Mutations at the interface between a nanobody and a Pseudomonas DUF3775 domain-containing protein

Target sequence: MKHLTVEKAKQLADLAEERHAEYRKRHPGGIVGSGDLKALILERESLEATAFRDAVKNLSEEESRDAVALMYVGRGDYMEGDYSPSTVQETFDGHVKTFSKDSKAELTGILLSKTAVMHRYLDDGIKRVKPTLK

Starting nanobody sequence: QVQLVESGGGLVQAGGSLRLSCAASGSELSNFEVGWYRQAPGKQRELVAAIFGWGFVHYADSVKGRFTLSRDNAKNTVYLQMNSLKPEDTAVYYCNVDDYDSYWGQGTQVTVSS

Predicted structure:
Amino acid sequence: MKHLTVEKAKQLADLAEERHAEYRKRHPGGIVGSGDLKALILERESLEATAFRDAVKNLSEEESRDAVALMYVGRGDYMEGDYSPSTVQETFDGHVKTFSKDSKAELTGILLSKTAVMHRYLDDGIKRVKPTLK
Amino acid sequence: QVQLVESGGGLVQAGGSLRLSCAASGSELSNFEVGWYRQAPGKQRELVAAIFGWGFVHYADSVKGRFTLSRDNAKNTVYLQMNSLKPEDTAVYYCNVDDYDSYWGQGTQVTVSS
Repeated sequence: MKHLTVEKAKQLADLAEERHAEYRKRHPGGIVGSGDLKALILERESLEATAFRDAVKNLSEEESRDAVALMYVGRGDYMEGDYSPSTVQETFDGHVKTFSKDSKAELTGILLSKTAVMHRYLDDGIKRVKPTLK
Repeated sequence: QVQLVESGGGLVQAGGSLRLSCAASGSELSNFEVGWYRQAPGKQRELVAAIFGWGFVHYADSVKGRFTLSRDNAKNTVYLQMNSLKPEDTAVYYCNVDDYDSYWGQGTQVTVSS
């Protein structure tokens, strides 16, 4: 991660967790069923969801690109279980390259679109990337 | 549980076309990121194209203008139309769905001969 610091990535992960925890309180049976995006659009946005969106919007374009790459490392886009530092670094750099021409608005949209899983992907991404930052 | 079935791969001459399909069961694709990835021998798996919940489609630079990703929600299927194929497009192509977990298909081989 060249632009997004571990500290800022952790702040995003904490905000994503708070958003997820608040959402779970309102929907104890899990994510709203078919048409989840439609239901989310009609539902009033919580203070926690607003806090996460504002934090994402306040990222620079390069920080947003790092956050997208971090998220996909957290998803385990390589085969699960191979989190060696060299594999993680290659995967992270590959995602940064993949999204190198996306606008700030497009990167923001990607980061905000992962309502159900963002907290987990950011947490796992940070755990995987930290050993590569010597 | 989500199951993905890729189809439409095969052998084609350079300059030809193929249409890949990814049909899902156990999940509605309409609200989730759906992507096509490819892996050539000895290379890391790379994103080819992905469609996101609000309709934005991202294409890798190497395929932009040649490949078109579309979603048919009524059939719960995502299509990758591949035109002007080149030998460097030779790979196993994988479908990915990102709902409450990340799900991958078994892959379909695309071979482009010169």

The site on the target, a DUF3775 domain-containing protein from Pseudomonas, spanned helices and loops. A basic patch of R75, K114 and R120 met the binder's E33 in CDR1 and D98 and D101 in CDR3. The binder's CDR2 laid aromatic side chains along the target helix bearing E106, G109, I110 and S113, while its framework reached target Y78 and K101. Residues are numbered sequentially along each chain, without an antibody scheme.

All structures and mutation effects described here were predicted by computation, not measured. Each mutant was made from the running best, initially the starting nanobody, and compared with it.

With F32H and W54F in place, the binder was predicted to outperform the starting design. Binder position 32 had no stable contact before or after. W54 had rested against target G109, I110 and S113, whereas the smaller F54 found no lasting partner. Elsewhere, binder E28 gained a hydrogen bond to the backbone of target S34. These contacts did not clearly explain the gain. Both mutations were carried forward.

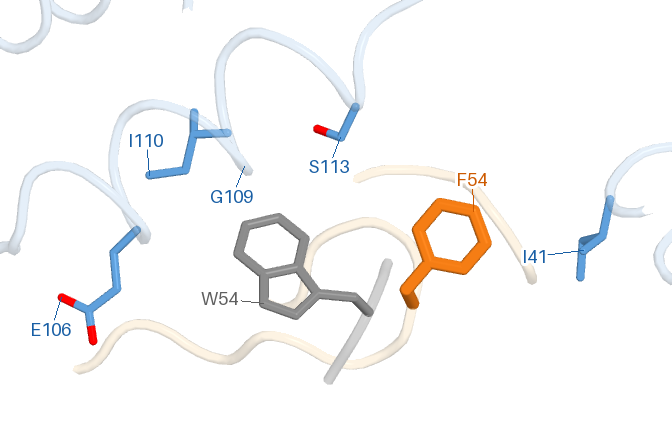
W54F is shown near target E106, G109, I110 and S113, with the old side chain gray, the new one orange and target residues blue. In every panel, a dashed line is a polar contact in that particular model; the discussion ignores those that don't recur across predictions.

E33I and D101Y rendered the binder far less potent in the prediction, leaving it without a reliable binding position. E33 had hydrogen-bonded to target Y72 and formed salt bridges with R75 and K114, while D101 had paired with target R120. Stripping negative charge from opposite the basic patch probably caused the loss, though neither mutation was tested alone.

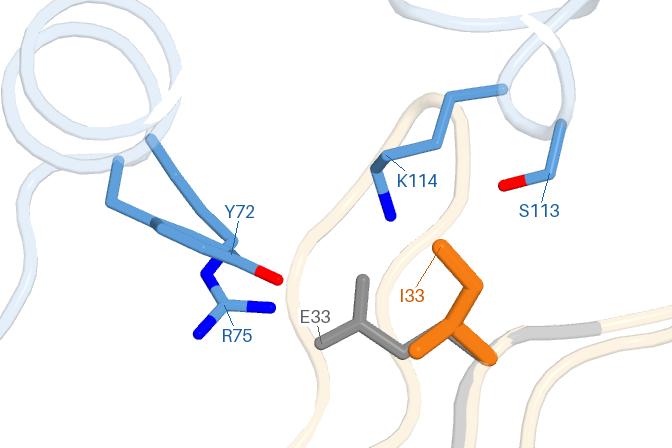
E33I is overlaid on the earlier design's pose beside target Y72, R75 and K114.

For G53P and D98Q, the prediction was a large loss in affinity, and the complex could not be modelled with confidence. D98 had formed salt bridges with target R75 and K114 and a hydrogen bond to Y121, and neutral glutamine cannot supply such charge pairing. G53 had only grazed target S113, but proline may also have distorted CDR2.

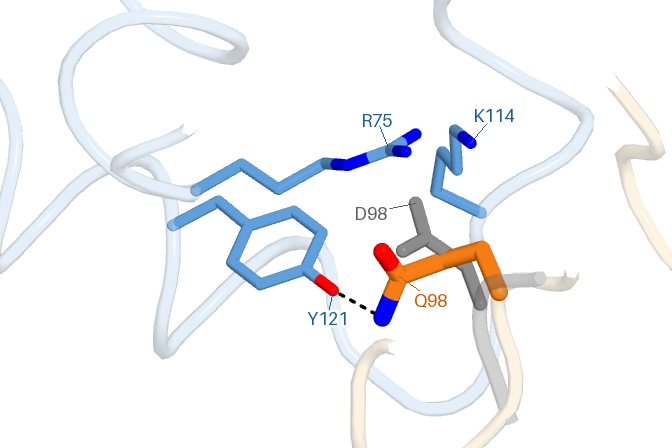
D98Q is shown with target R75, K114 and Y121.

Computationally, the binder carrying N96K and Y100M bound more favorably than the running best. N96 had hydrogen-bonded to target R75; K96 instead formed a salt bridge with target D77, despite lying near the positive charge of R75. M100 kept the backbone hydrogen bond to target R120 but lost the tyrosine's packing against A116. The new charge pair may have outweighed these costs, although its effect was not isolated. Both mutations were kept.

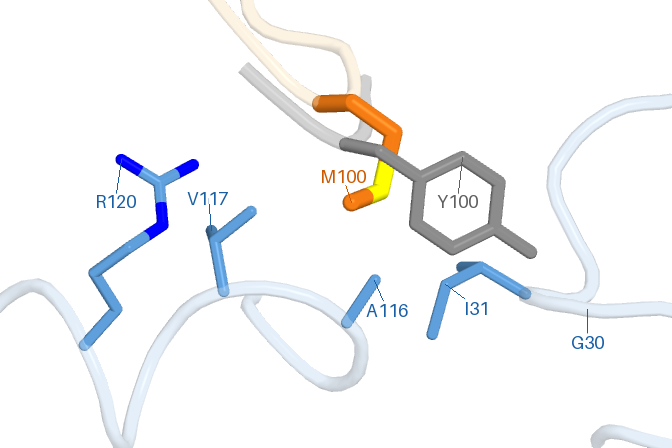
Y100M is shown with target I31, A116, V117 and R120.

Once F54N and F56Y were introduced, the running best was outperformed in predicted binding. F54 had by now settled against target G109, I110 and S113, and N54 retained the G109 and S113 contacts. Y56 preserved the ring's packing on target E106 and I110 and added a hydrogen bond to D102, a natural partner for a tyrosine hydroxyl. Binder N31 and D99 gained hydrogen bonds with target V32 and Y121, respectively, while binder D98 lost its salt bridge to target R75. The pair was carried forward, with the credit unresolved.

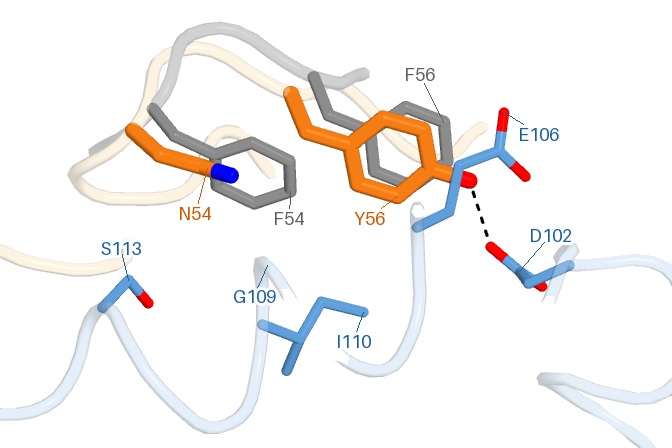
F54N and F56Y are shown with target D102, E106, G109, I110 and S113.

E28R and Y56W were predicted to make the binder much less potent, and no dependable arrangement emerged. E28 had only brushed target G33 and S34, whereas Y56 had been closely engaged. Tryptophan lacks the hydroxyl suited to target D102 and may have been too bulky beside E106 and I110. The charge reversal at binder position 28 could also have contributed.

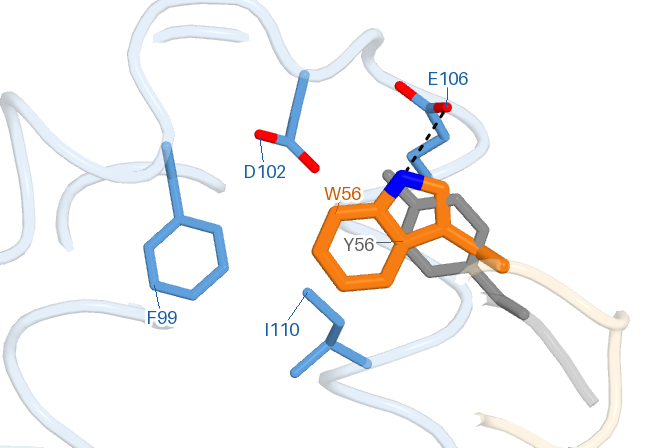
Y56W is shown with target F99, D102, E106 and I110.

The expected result of N54Y and S102P was a loss in affinity. Y54 still lay against target G109 and S113 and added hydrogen bonds to the backbone of E106 and I110, so its contacts did not explain the decline. P102 lost the serine's faint contact with target R75 and Y121, and its rigid ring may have strained CDR3.

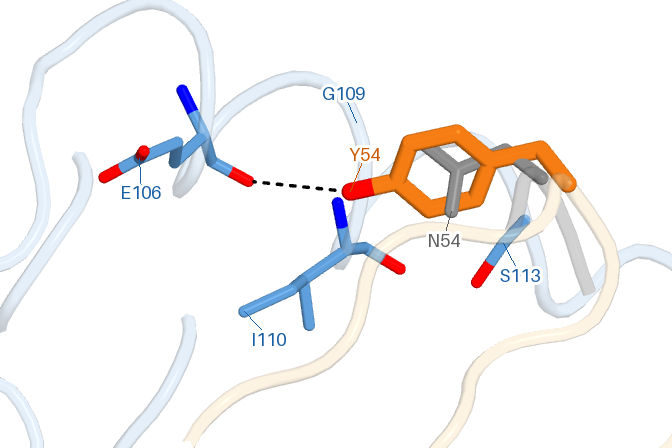
N54Y is shown with target E106, G109, I110 and S113.

In the computation, the N54D and D98E mutant bound far less favorably than the running best and could not be placed reliably. N54 had sat against target G109 and S113, where an acid would find no compensating charge. D98 had paired with target K114 and lain against Y121; glutamate preserved the charge but may have been too long. Either mutation could have been responsible.

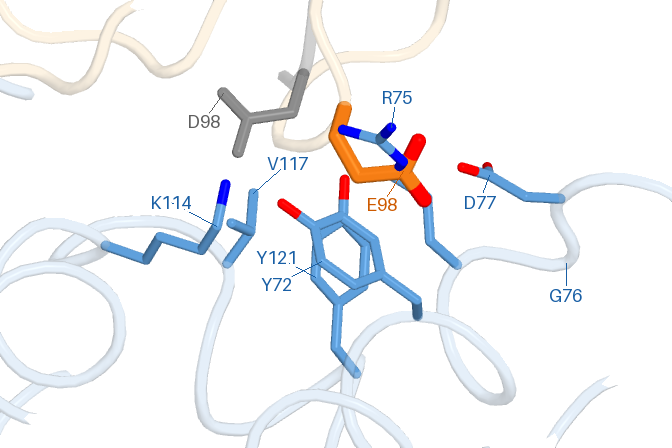
D98E is overlaid on the earlier design's pose near target R75, K114, V117 and Y121.

With S30I and S102G, the mutant matched the running best in predicted binding. Both serines had been peripheral, S30 near target G33 and S34 and S102 near target R75 and Y121, and neither replacement held a contact. Binder D99 gained a salt bridge with target R120, while binder N31 lost its hydrogen bond to target V32. The mutations were not kept.

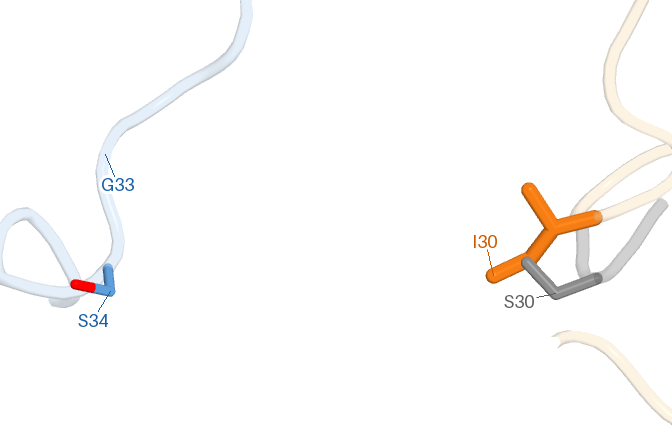
S30I is shown with target G33 and S34.

Y56E and D98L left the binder far less potent in the model and altered its orientation on the target. E56 gave up the tyrosine's contacts with target D102, E106 and I110 and merely skimmed T98. L98 lay against target R75 and made a backbone hydrogen bond to Y121, but the salt bridge with K114 was gone. The pair probably spoiled charge matching in both places, bringing an acid to an acidic surface and removing one from a basic surface.

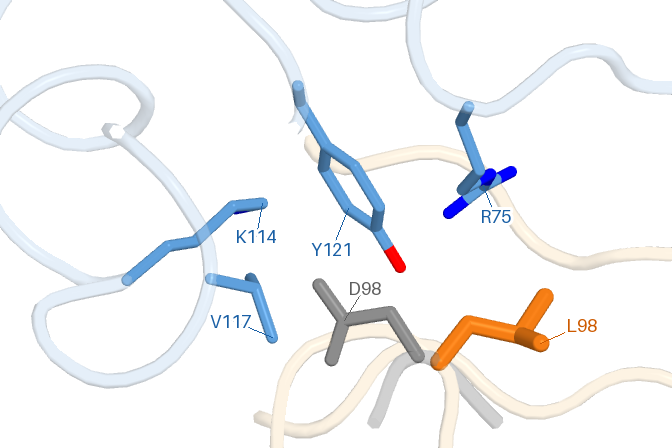
D98L is shown with target R75, K114, V117 and Y121.

For E28H and H58R, the computation pointed to a large drop in affinity. The local contacts gave little reason for it: H28 gained packing against target I31 and L37, and R58 kept the histidine's contacts with target T98 and F99 while replacing a hydrogen bond to D102 with a salt bridge. Losses elsewhere may have mattered, including the hydrogen bonds from binder N31 and D99 and the packing of binder D61 against target K101.

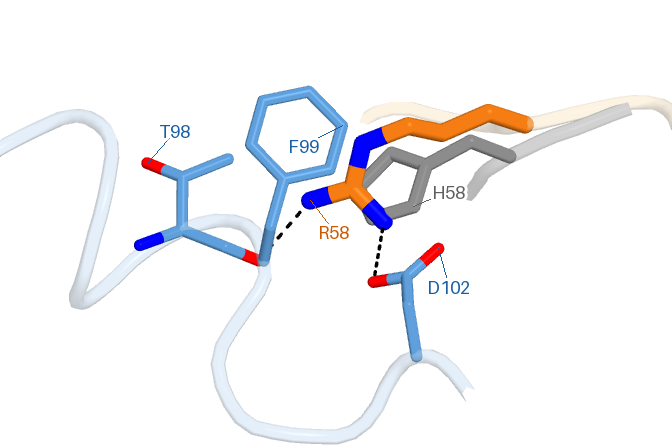
H58R is shown with target T98, F99 and D102.

As modelled, the binder carrying N31D and F52D bound much less favorably than the running best, with no well-defined placement. N31 had hydrogen-bonded to the backbone of target V32, and F52 had covered target I110. Aspartate lacks the amide's hydrogen-bond donor and is a poor partner for isoleucine, so both mutations were plausible causes.

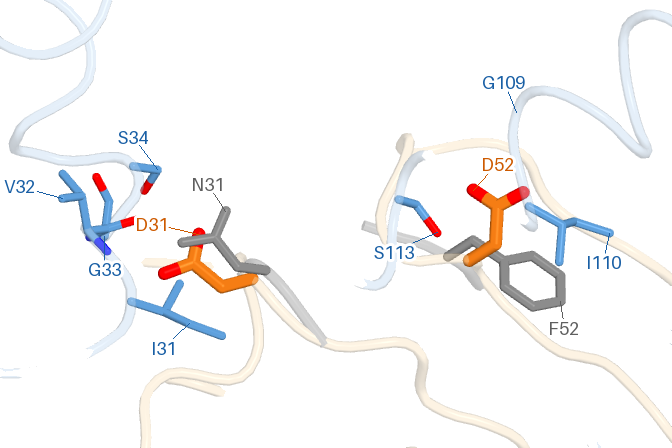
N31D and F52D are overlaid on the earlier design's pose near target V32, G33, I110 and S113.

After S30D and K96R, predicted binding stayed about level with the running best. D30 had no persistent contact. R96 reproduced the lysine's salt bridge with target D77 and its packing against R75, suggesting that either long basic side chain could serve there. Binder D98 regained its salt bridge with target R75 without a net benefit, and the running best was unchanged.

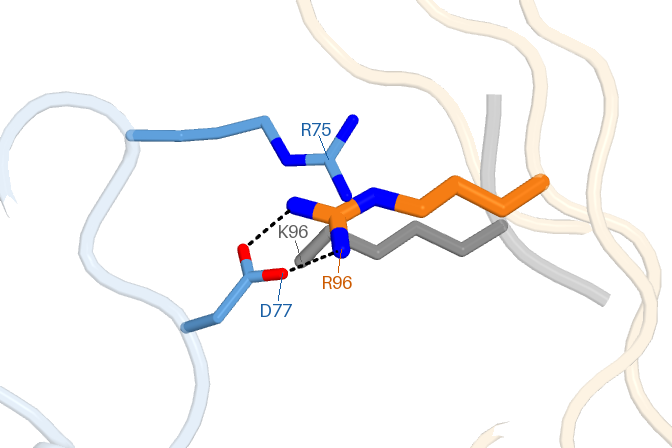
K96R is shown with target R75 and D77.

H32Q and F52M lowered the binder's predicted potency. H32 had made only glancing contact with target I31, and Q32 made none that lasted. M52 still lay against target I110, and binder D98 gained contacts with target R75, K114 and V117. A flexible methionine may have covered I110 less well than a flat ring, but the contacts did not establish this.

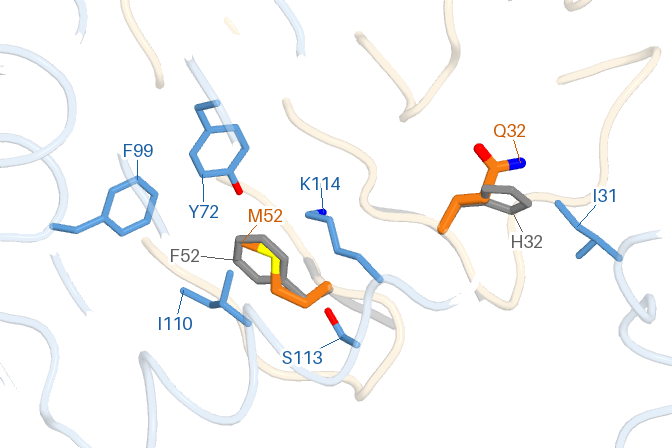
F52M and H32Q are shown with target I31, Y72, I110 and S113.

The forecast for G53R and D99E was a large loss in affinity, with the binder docked differently. R53 lay against target G109 and I110 and hydrogen-bonded to the G109 backbone. D99 had made only a backbone hydrogen bond to target Y121, whereas E99 engaged R75, K114, V117 and Y121. These richer contacts belonged to the altered arrangement, perhaps forced by a lack of room for arginine where glycine had been.

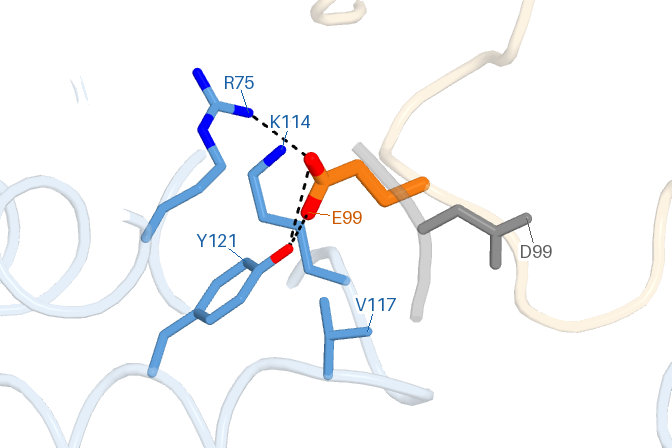
D99E is shown with target R75, K114, V117 and Y121.

Computationally, the N54D and Y56I mutant compared very unfavorably with the running best, and its position on the target was uncertain. Isoleucine could not reproduce the tyrosine's hydrogen bond to target D102 or its aromatic packing on E106 and I110. N54D again put charge at a position that had faced target G109 and S113, but again its effect was not isolated.

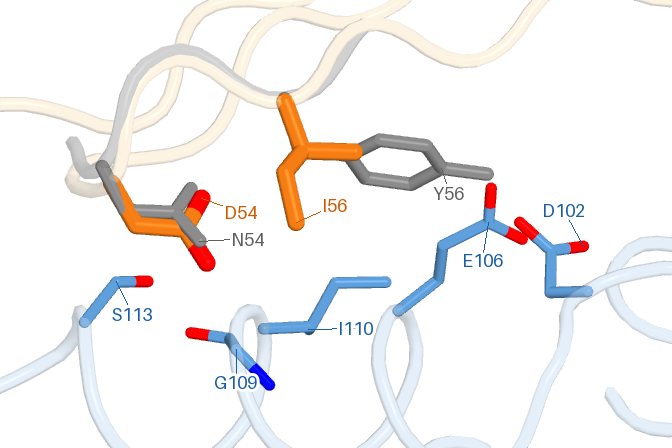
Y56I and N54D are overlaid on the earlier design's pose beside target D102, E106, G109, I110 and S113.

Against the S30Q and N54E mutant, the running best remained by far the better predicted binder. Neither new side chain held a contact, so the packing of N54 on target G109 and S113 was lost. Binder Y37 and L47 also let go of target Y78, as did binder N31 of target V32. Because other mutants had tolerated changes at binder position 30, the acid at 54 was the likelier cause.

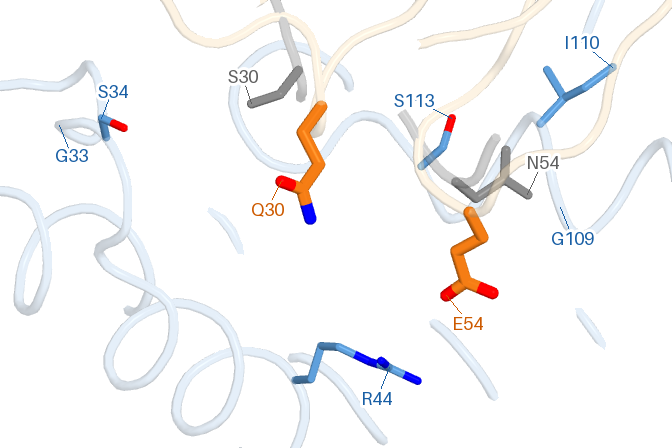
N54E and S30Q are shown with target G33, S34, G109, I110 and S113.

The overall best design carried F32H, W54N (by way of F54), F56Y, N96K and Y100M, and was predicted to bind far better than the starting nanobody, with a confidently modelled interface.

Final sequence: QVQLVESGGGLVQAGGSLRLSCAASGSELSNHEVGWYRQAPGKQRELVAAIFGNGYVHYADSVKGRFTLSRDNAKNTVYLQMNSLKPEDTAVYYCKVDDMDSYWGQGTQVTVSS

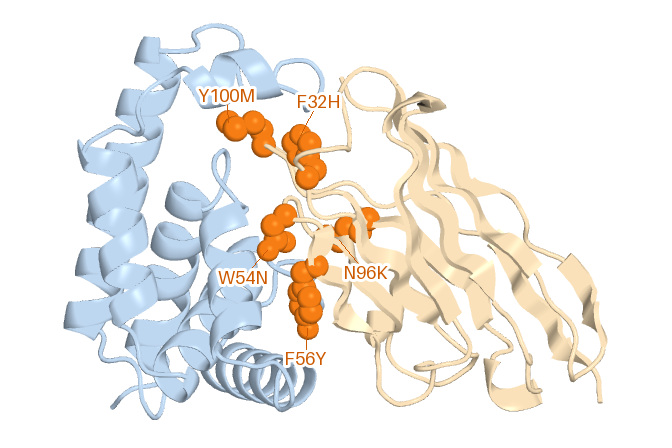
The final complex is shown with the target pale blue, the binder pale orange and the side chains that differ from the start as orange spheres.

For this target, the predictions favored charges matched to the local surface: acidic binder E33 and D98 facing the target's R75 and K114 patch, lysine or arginine at binder position 96 reaching target D77, and binder D61 opposite target K101. In CDR2 they favored phenylalanine at 52 over target I110, a compact neutral asparagine at 54 against target G109 and S113, and tyrosine at 56 and histidine at 58, both hydrogen-bonded to target D102. Binder N31, Y37, L47 and D99 supplied supporting hydrogen bonds, while position 30 appeared tolerant.

The predictions argued against neutralizing the acids that faced the basic patch, placing acids at binder positions 52, 54 or 56, and replacing binder G53 or Y56. Added contacts alone did not ensure better predicted binding. Because every mutant carried two mutations, these preferences for individual positions remained inferences.